A nanobody against a Rhizobium response regulator

The surface this nanobody covered was made largely of loops: an exposed proline and phenylalanine, a nearby methionine, and a polar rim drawn partly from the two ends of the chain. It belonged to the CheY-like receiver domain of a Rhizobium response regulator.

The target sequence was: MGKLDRNAITILIVDDELSVRMALRAELEDAAMTVIEARNATEALRELEANMNIEAVLSDIRMPGGFDGVALARLVERRWPFVRILLTSGERAVSDRDLPSGTRYIAKPYESRQVVATIRGMVRGYA

The starting nanobody was: DVQLQASGGGSVQAGGSLRLSCVASQNISGFSRLGWYRQVPGSQRERVALIFNDKAYLAGSVEGRFTISRDNAKNSIYLQMNNLKPEDSAVYYCRAKSGNEYWGQGTQVTVSS

The predicted pose of the binder on its target:
Amino acid sequence: MGKLDRNAITILIVDDELSVRMALRAELEDAAMTVIEARNATEALRELEANMNIEAVLSDIRMPGGFDGVALARLVERRWPFVRILLTSGERAVSDRDLPSGTRYIAKPYESRQVVATIRGMVRGYA
Amino acid sequence: DVQLQASGGGSVQAGGSLRLSCVASQNISGFSRLGWYRQVPGSQRERVALIFNDKAYLAGSVEGRFTISRDNAKNSIYLQMNNLKPEDSAVYYCRAKSGNEYWGQGTQVTVSS
């Protein structure tokens, strides 16, 4: 197996809290992923426009200031349908019928290893 | 096991064109992702073009200059590179994915000013 035979997963994490992003970055990098950070939807879209290596987005479904992760997911599906989206939520599950193609969610509380495994399955599994 | 053979690289002057080819050893019609990446030594591979569900997507840095296409009958993926710039110099790798991921061996593109 050559050292360059497998491309690392590049993931964009979207969260307004620095401590959350630092913890997620540490776990994702320990799993050999490349991490890009954004604090909100505007920054997330800018990063997606700038870096076609992004294969997945991990975002809270809600954050202070009226953030709507489902709306972000719909924009991403329209413009970058090859990007997988994992939304995290402490609220009751939203029906999968209401989510864009390539978007899943995971309920809080979750373990970091659960997030890593889910992202790998979404990116390296079927598509 | 699918093998990908990349070819078509070479040296050109800025403003020139090259067409890269990637031939698969098996049928590629069922592959969900077909693409081209490039790498400069010491850097992470950069995805520059992707066919996903029969639609083409290009990195902003090459949009309007590069075109990705496929020919299922020839089990081939192509990258047409126009108006080449020195910044495009890299080893270019094709990739095909449908569950499993396969990479070509790379072909060098060198653009001189």

Every structure and outcome here was computed, with designs judged by their predicted interfaces and nothing measured in the laboratory.

At the start, the binder's CDR2 residues Leu50, Phe52 and Tyr57 gathered around target Phe82, while its Ala59 lay against target Met52. Framework residues Gln44, Arg45 and Arg47 supplied hydrogen bonds. Each mutant was made from the best design so far.

The first mutation, Arg33Phe in CDR1, left the ranking about the same. The arginine had rested against target Phe82 and hydrogen-bonded to its backbone, but it also sat near the positive charge of target Arg84. Phenylalanine only grazed Phe82, while binder Gln44 and Arg47 gained hydrogen bonds to the target backbone. Gains and losses may have cancelled, and the mutation was not kept.

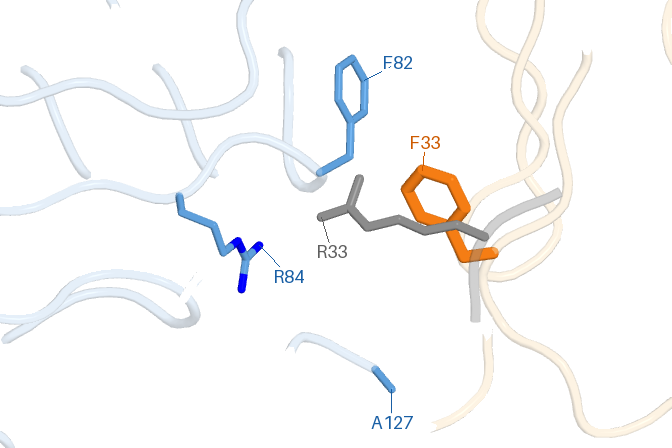
Arg33Phe is shown with the old side chain in gray, the new one in orange, and target Phe82, Arg84 and Ala127 in blue. Only one of the repeated predictions is pictured each time, with dashes for its possible hydrogen bonds; the text follows the consensus of the predictions, so the two can differ.

Leu50Phe, in CDR2, scored far below the starting design. Leucine had packed against target Phe82, and with phenylalanine the binder could not be placed with confidence. A larger, rigid ring may not have fitted the space.

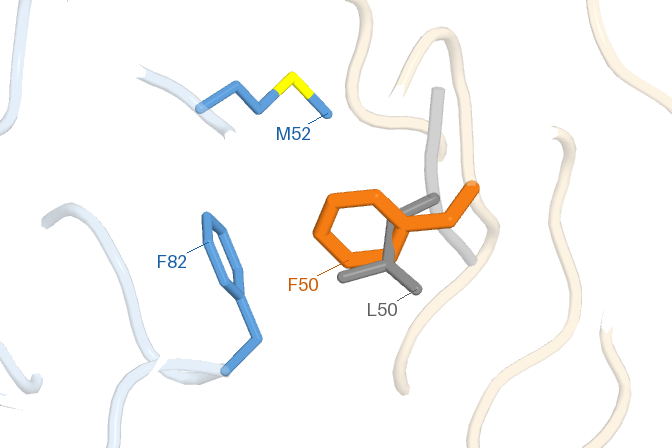
Leu50Phe is shown with target Met52 and Phe82.

Asn100Gly, in CDR3, ranked better and became the best design so far. Neither residue made steady contact with the target, although binder Tyr93 now settled against target Leu4. Glycine allows backbone angles that other residues resist, so the benefit may have come through the shape of the loop.

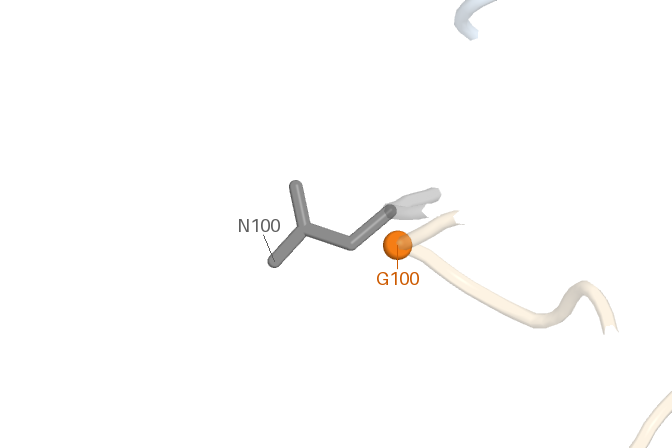
Asn100Gly is shown, with no target residue near enough to draw.

With Phe52His, in CDR2, predicted affinity was far lower than for that new best. The phenylalanine had lain against target Pro81, Phe82 and Tyr126, and the mutant had no reliable placement. Histidine is smaller and more polar, and probably made a poor partner for those largely nonpolar rings.

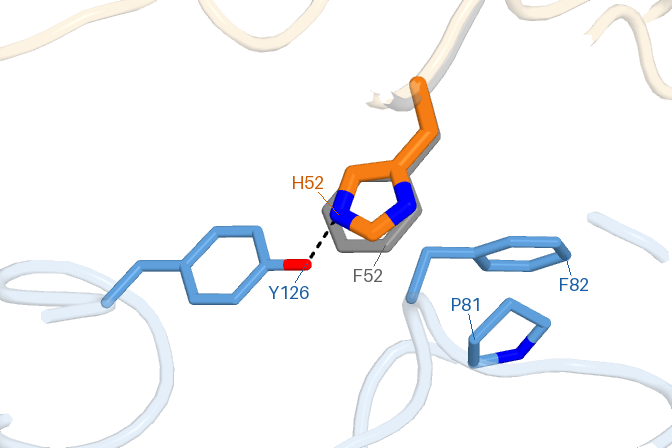
Phe52His is shown with target Pro81, Phe82 and Tyr126.

Leu50Ile and Ala59Met together ranked far worse. In the best design so far, binder Leu50 touched target Met52 and Phe82, and binder Ala59 touched the same methionine. No convincing complex emerged for the mutant. Either isoleucine's branch near the backbone or methionine's extra length could have disturbed the fit.

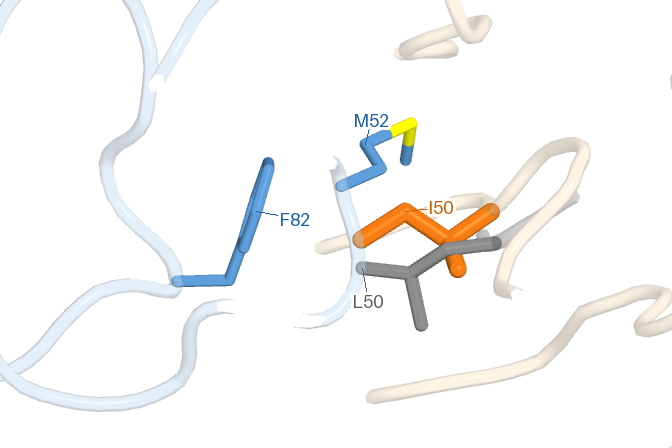
Leu50Ile is shown with target Met52 and Phe82.

Leu50Met scored below the best design so far. Methionine is hydrophobic and flexible, yet putting it in leucine's place against target Met52 and Phe82 left the binder's position uncertain. That suggested leucine's particular shape mattered as well as its greasiness.

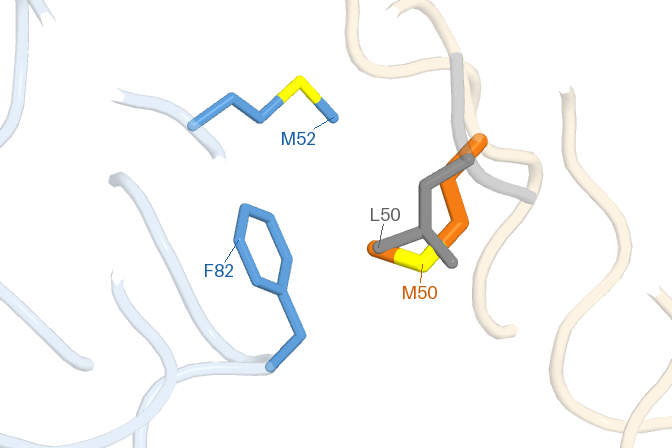
Leu50Met is shown with target Met52 and Phe82.

Arg33Val ranked worse. Valine gave up the arginine's packing and hydrogen bond with target Phe82 and found no steady contact of its own. Elsewhere, binder Arg45 and Tyr93 came away from target Leu4, and binder Lys97 moved a hydrogen bond from the backbone of target Arg124 to that of Val123. These changes apparently outweighed a new bond from binder Arg47 to the backbone of target Ile54.

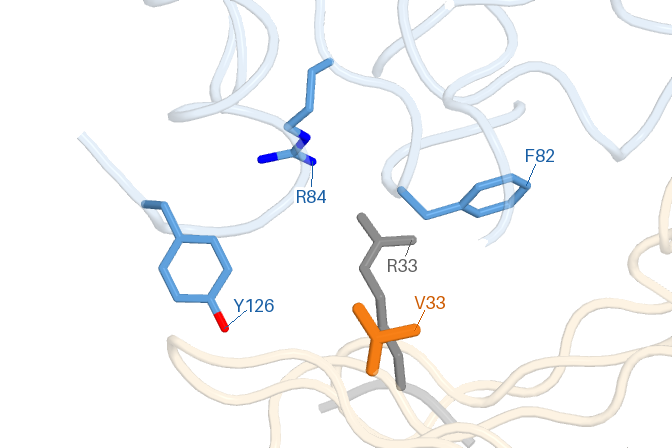
Arg33Val is shown with target Phe82, Arg84 and Tyr126.

Lys97Ile, in CDR3, gave higher predicted affinity and was carried forward alongside Asn100Gly. Lysine had leaned on target Arg124 and hydrogen-bonded to the backbone there and at Tyr126, whereas isoleucine only brushed Arg124. However, binder Arg95 gained a salt bridge with target Glu55. That pairing, and the removal of a positive charge beside a target arginine, may have more than repaid the lost bonds.

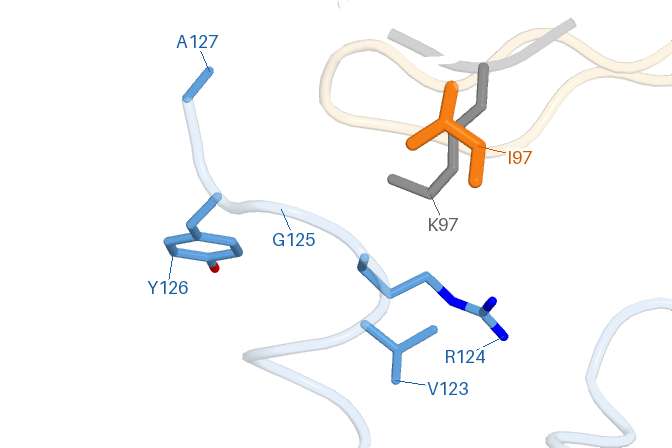
Lys97Ile is shown with target residues Val123 through Ala127.

Gly99Ser, also in CDR3, scored about level with the new best and was not kept. Glycine had no steady contact, and serine made only a glancing one with target Tyr126, apparently too little to matter.

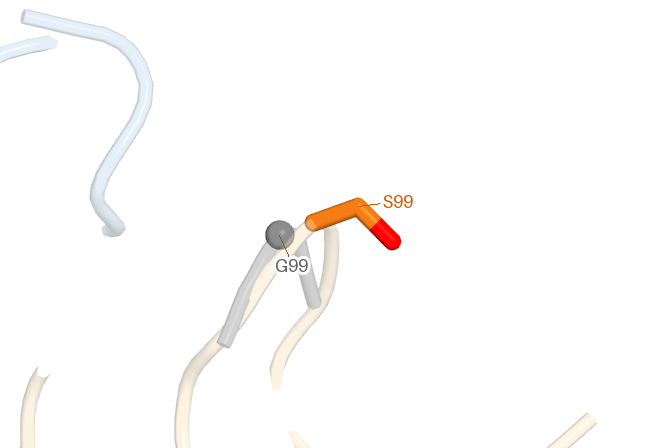
Gly99Ser is shown, with no target residue near enough to draw.

Arg33Thr with Leu58Tyr ranked better, and both joined the best design so far. Threonine lost the hydrogen bond to the backbone of target Phe82 but removed the like charge near target Arg84. In CDR2, Tyr58 skimmed target Met52 just as leucine had. The new contacts lay elsewhere: binder Arg47 formed a salt bridge with target Glu55, while binder Arg45 and Leu50 packed against target Asp5 and Met52, respectively. Charge relief alone was an unlikely explanation, since phenylalanine and valine had offered it too, and neither mutation could be credited separately.

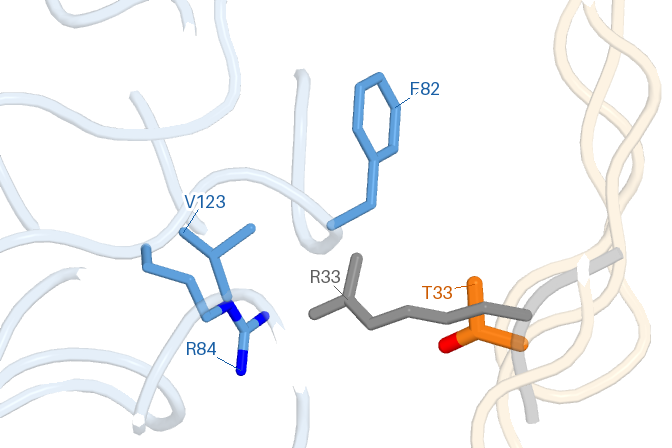
Arg33Thr is shown with target Phe82, Arg84 and Val123.

Phe52His, made on this updated design, scored far below it. Where phenylalanine had covered target Pro81 and Phe82, histidine lay against target Met52 and Phe82 and hydrogen-bonded to the backbone of Arg79. The binder shifted, its Arg45 leaving target Asp5 and Asn7 and its Arg47 losing the bond to target Ile54. The new polar contact seemed a poor trade for the original packing.

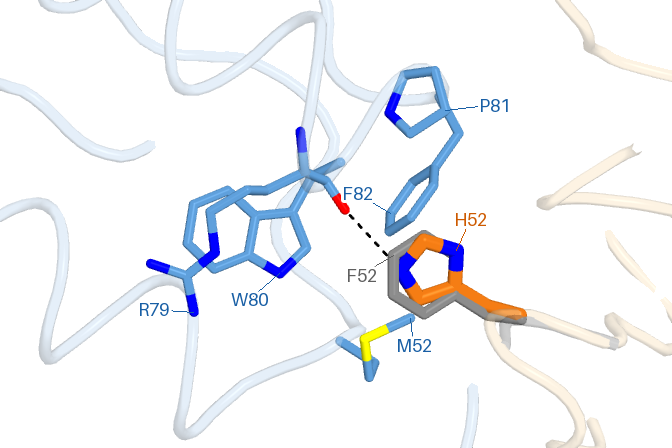
Phe52His is shown with target Met52, Arg79, Pro81 and Phe82, the old binder laid onto the new pose.

The pair Ala56Pro and Gly99Ser ranked far worse. Position 56, in CDR2, had no steady contact before or after. Binder Gly99 had lightly touched target Gly125, but the serine's backbone bonded to target Ser101, the binder shifted, and its Arg45 left target Asp5. Proline may have strained CDR2, though this mutant could not separate the two effects.

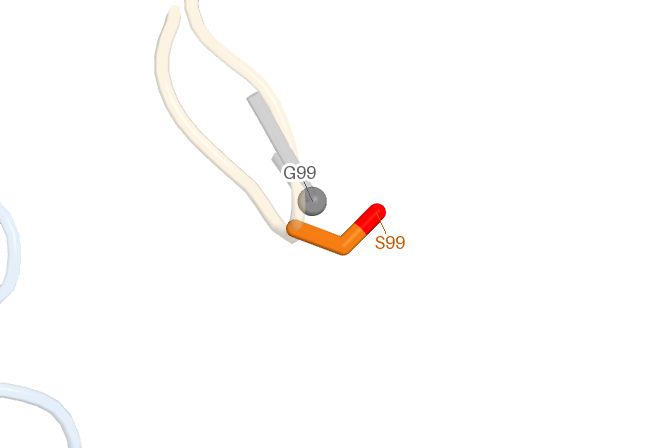
Gly99Ser is shown with the old binder laid onto the new pose and no target residue near enough to draw.

For Phe52His with Asp54Gly, predicted affinity was far lower. Histidine retained the contacts with target Pro81 and Phe82 and bonded to the backbone of target Arg79, but the binder sat in a different orientation. Its position 54, in CDR2, made no steady contact as either residue. Merely touching the same target residues did not appear to be enough.

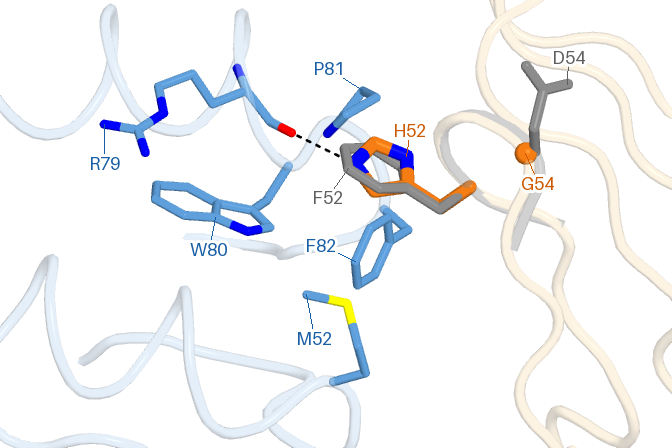
Phe52His and Asp54Gly are shown with target Arg79, Pro81 and Phe82, the old binder laid onto the new pose.

Combining Phe52His with Gly99Ser also scored far below the best design so far. In a rearranged complex, histidine exchanged target Pro81 for Met52 and bonded to the Arg79 backbone, while position 99 moved from grazing target Gly125 to grazing target Ser101. Histidine's need for a polar partner may have helped pull the binder out of place.

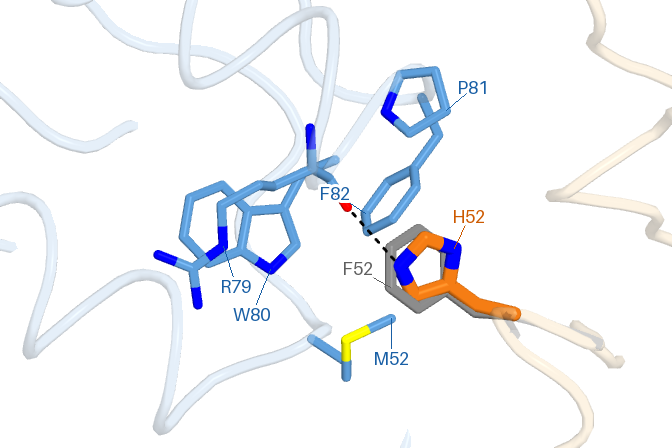
Phe52His is shown with target Met52, Arg79, Pro81 and Phe82, the old binder laid onto the new pose.

Thr33Leu with Phe52His ranked far worse. Binder Thr33 had no steady contact to lose, whereas Phe52 had rested on target Pro81 and Phe82. The modelled complex was too uncertain to read. Histidine alone had been similarly costly, so this said little about leucine.

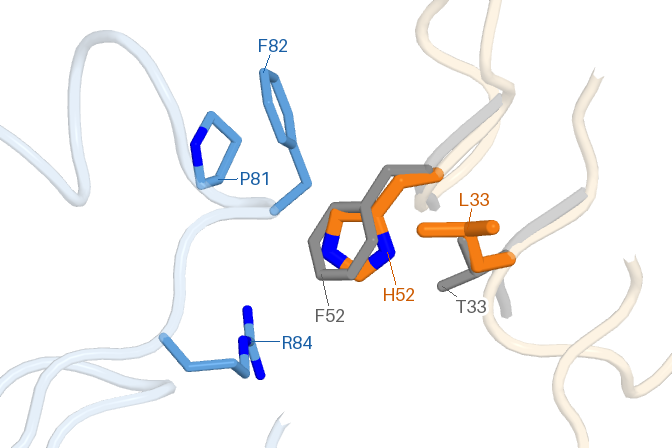
Phe52His and Thr33Leu are shown with target Pro81, Phe82 and Arg84, the mutant laid onto the earlier design's pose.

Gly99Ser by itself gave far lower predicted affinity than the best design so far. A faint contact with target Gly125 gave way to one with target Ser101, and as the binder shifted, its Arg45 lost target Asp5 and Asn7. The same mutation had been neutral before Arg33Thr and Leu58Tyr arrived, so its effect seemed to depend on the rest of the binder. The contacts did not reveal why.

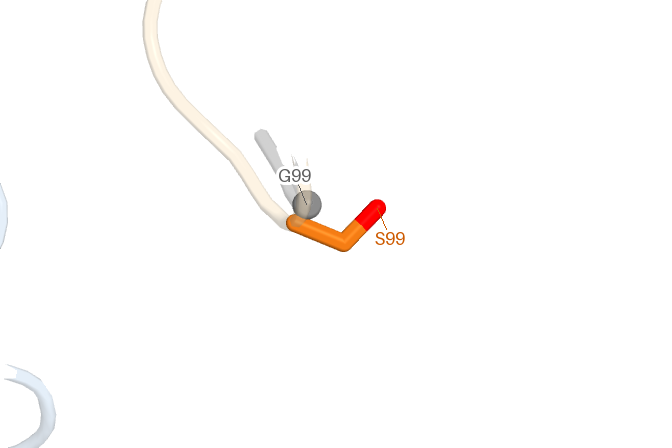
Gly99Ser is shown with the old binder laid onto the new pose and no target residue near enough to draw.

Tyr57Arg, in CDR2, scored far below the best design so far. Tyrosine had packed against target Pro81 and Phe82, and with arginine no dependable arrangement was found. A flexible, charged chain was probably a poor substitute for a flat ring on this nonpolar patch.

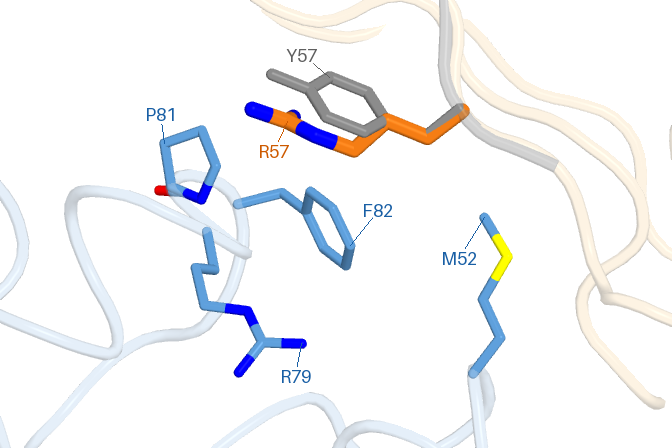
Tyr57Arg is shown with target Met52, Arg79, Pro81 and Phe82, the mutant laid onto the earlier design's pose.

The best design overall carried Arg33Thr, Leu58Tyr, Lys97Ile and Asn100Gly. It ranked far better than the start, and its interface was predicted with moderate confidence.

Its sequence was: DVQLQASGGGSVQAGGSLRLSCVASQNISGFSTLGWYRQVPGSQRERVALIFNDKAYYAGSVEGRFTISRDNAKNSIYLQMNNLKPEDSAVYYCRAISGGEYWGQGTQVTVSS

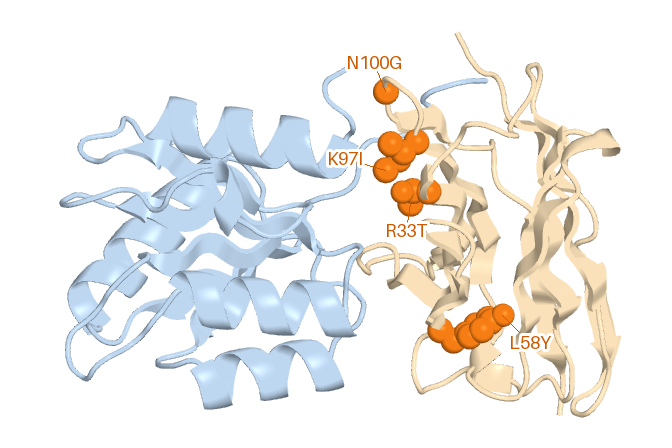
The final complex is shown with the target in pale blue, the binder in pale orange, and side chains that differ from the start as orange spheres.

What the predictions favored on this target was a closely fitted hydrophobic center: aromatic Phe52 and Tyr57 over target Pro81 and Phe82, Leu50 against target Met52 and Phe82, and small Ala59 beside that methionine. Around it, the preferred design used polar partners. Binder Arg47 and Arg95 paired with target Glu55, binder Glu101 paired with target Arg6 and Arg124, and binder Gln44 and Arg45 held the target's N-terminal stretch, although none of these five was mutated.

The predicted gains came at the edges, from isoleucine at binder position 97, glycine at 100, and threonine at 33 together with tyrosine at 58. The predictions argued against histidine at 52, arginine at 57, a differently shaped hydrophobic residue at 50 and, once Thr33 and Tyr58 were present, serine in place of glycine at 99.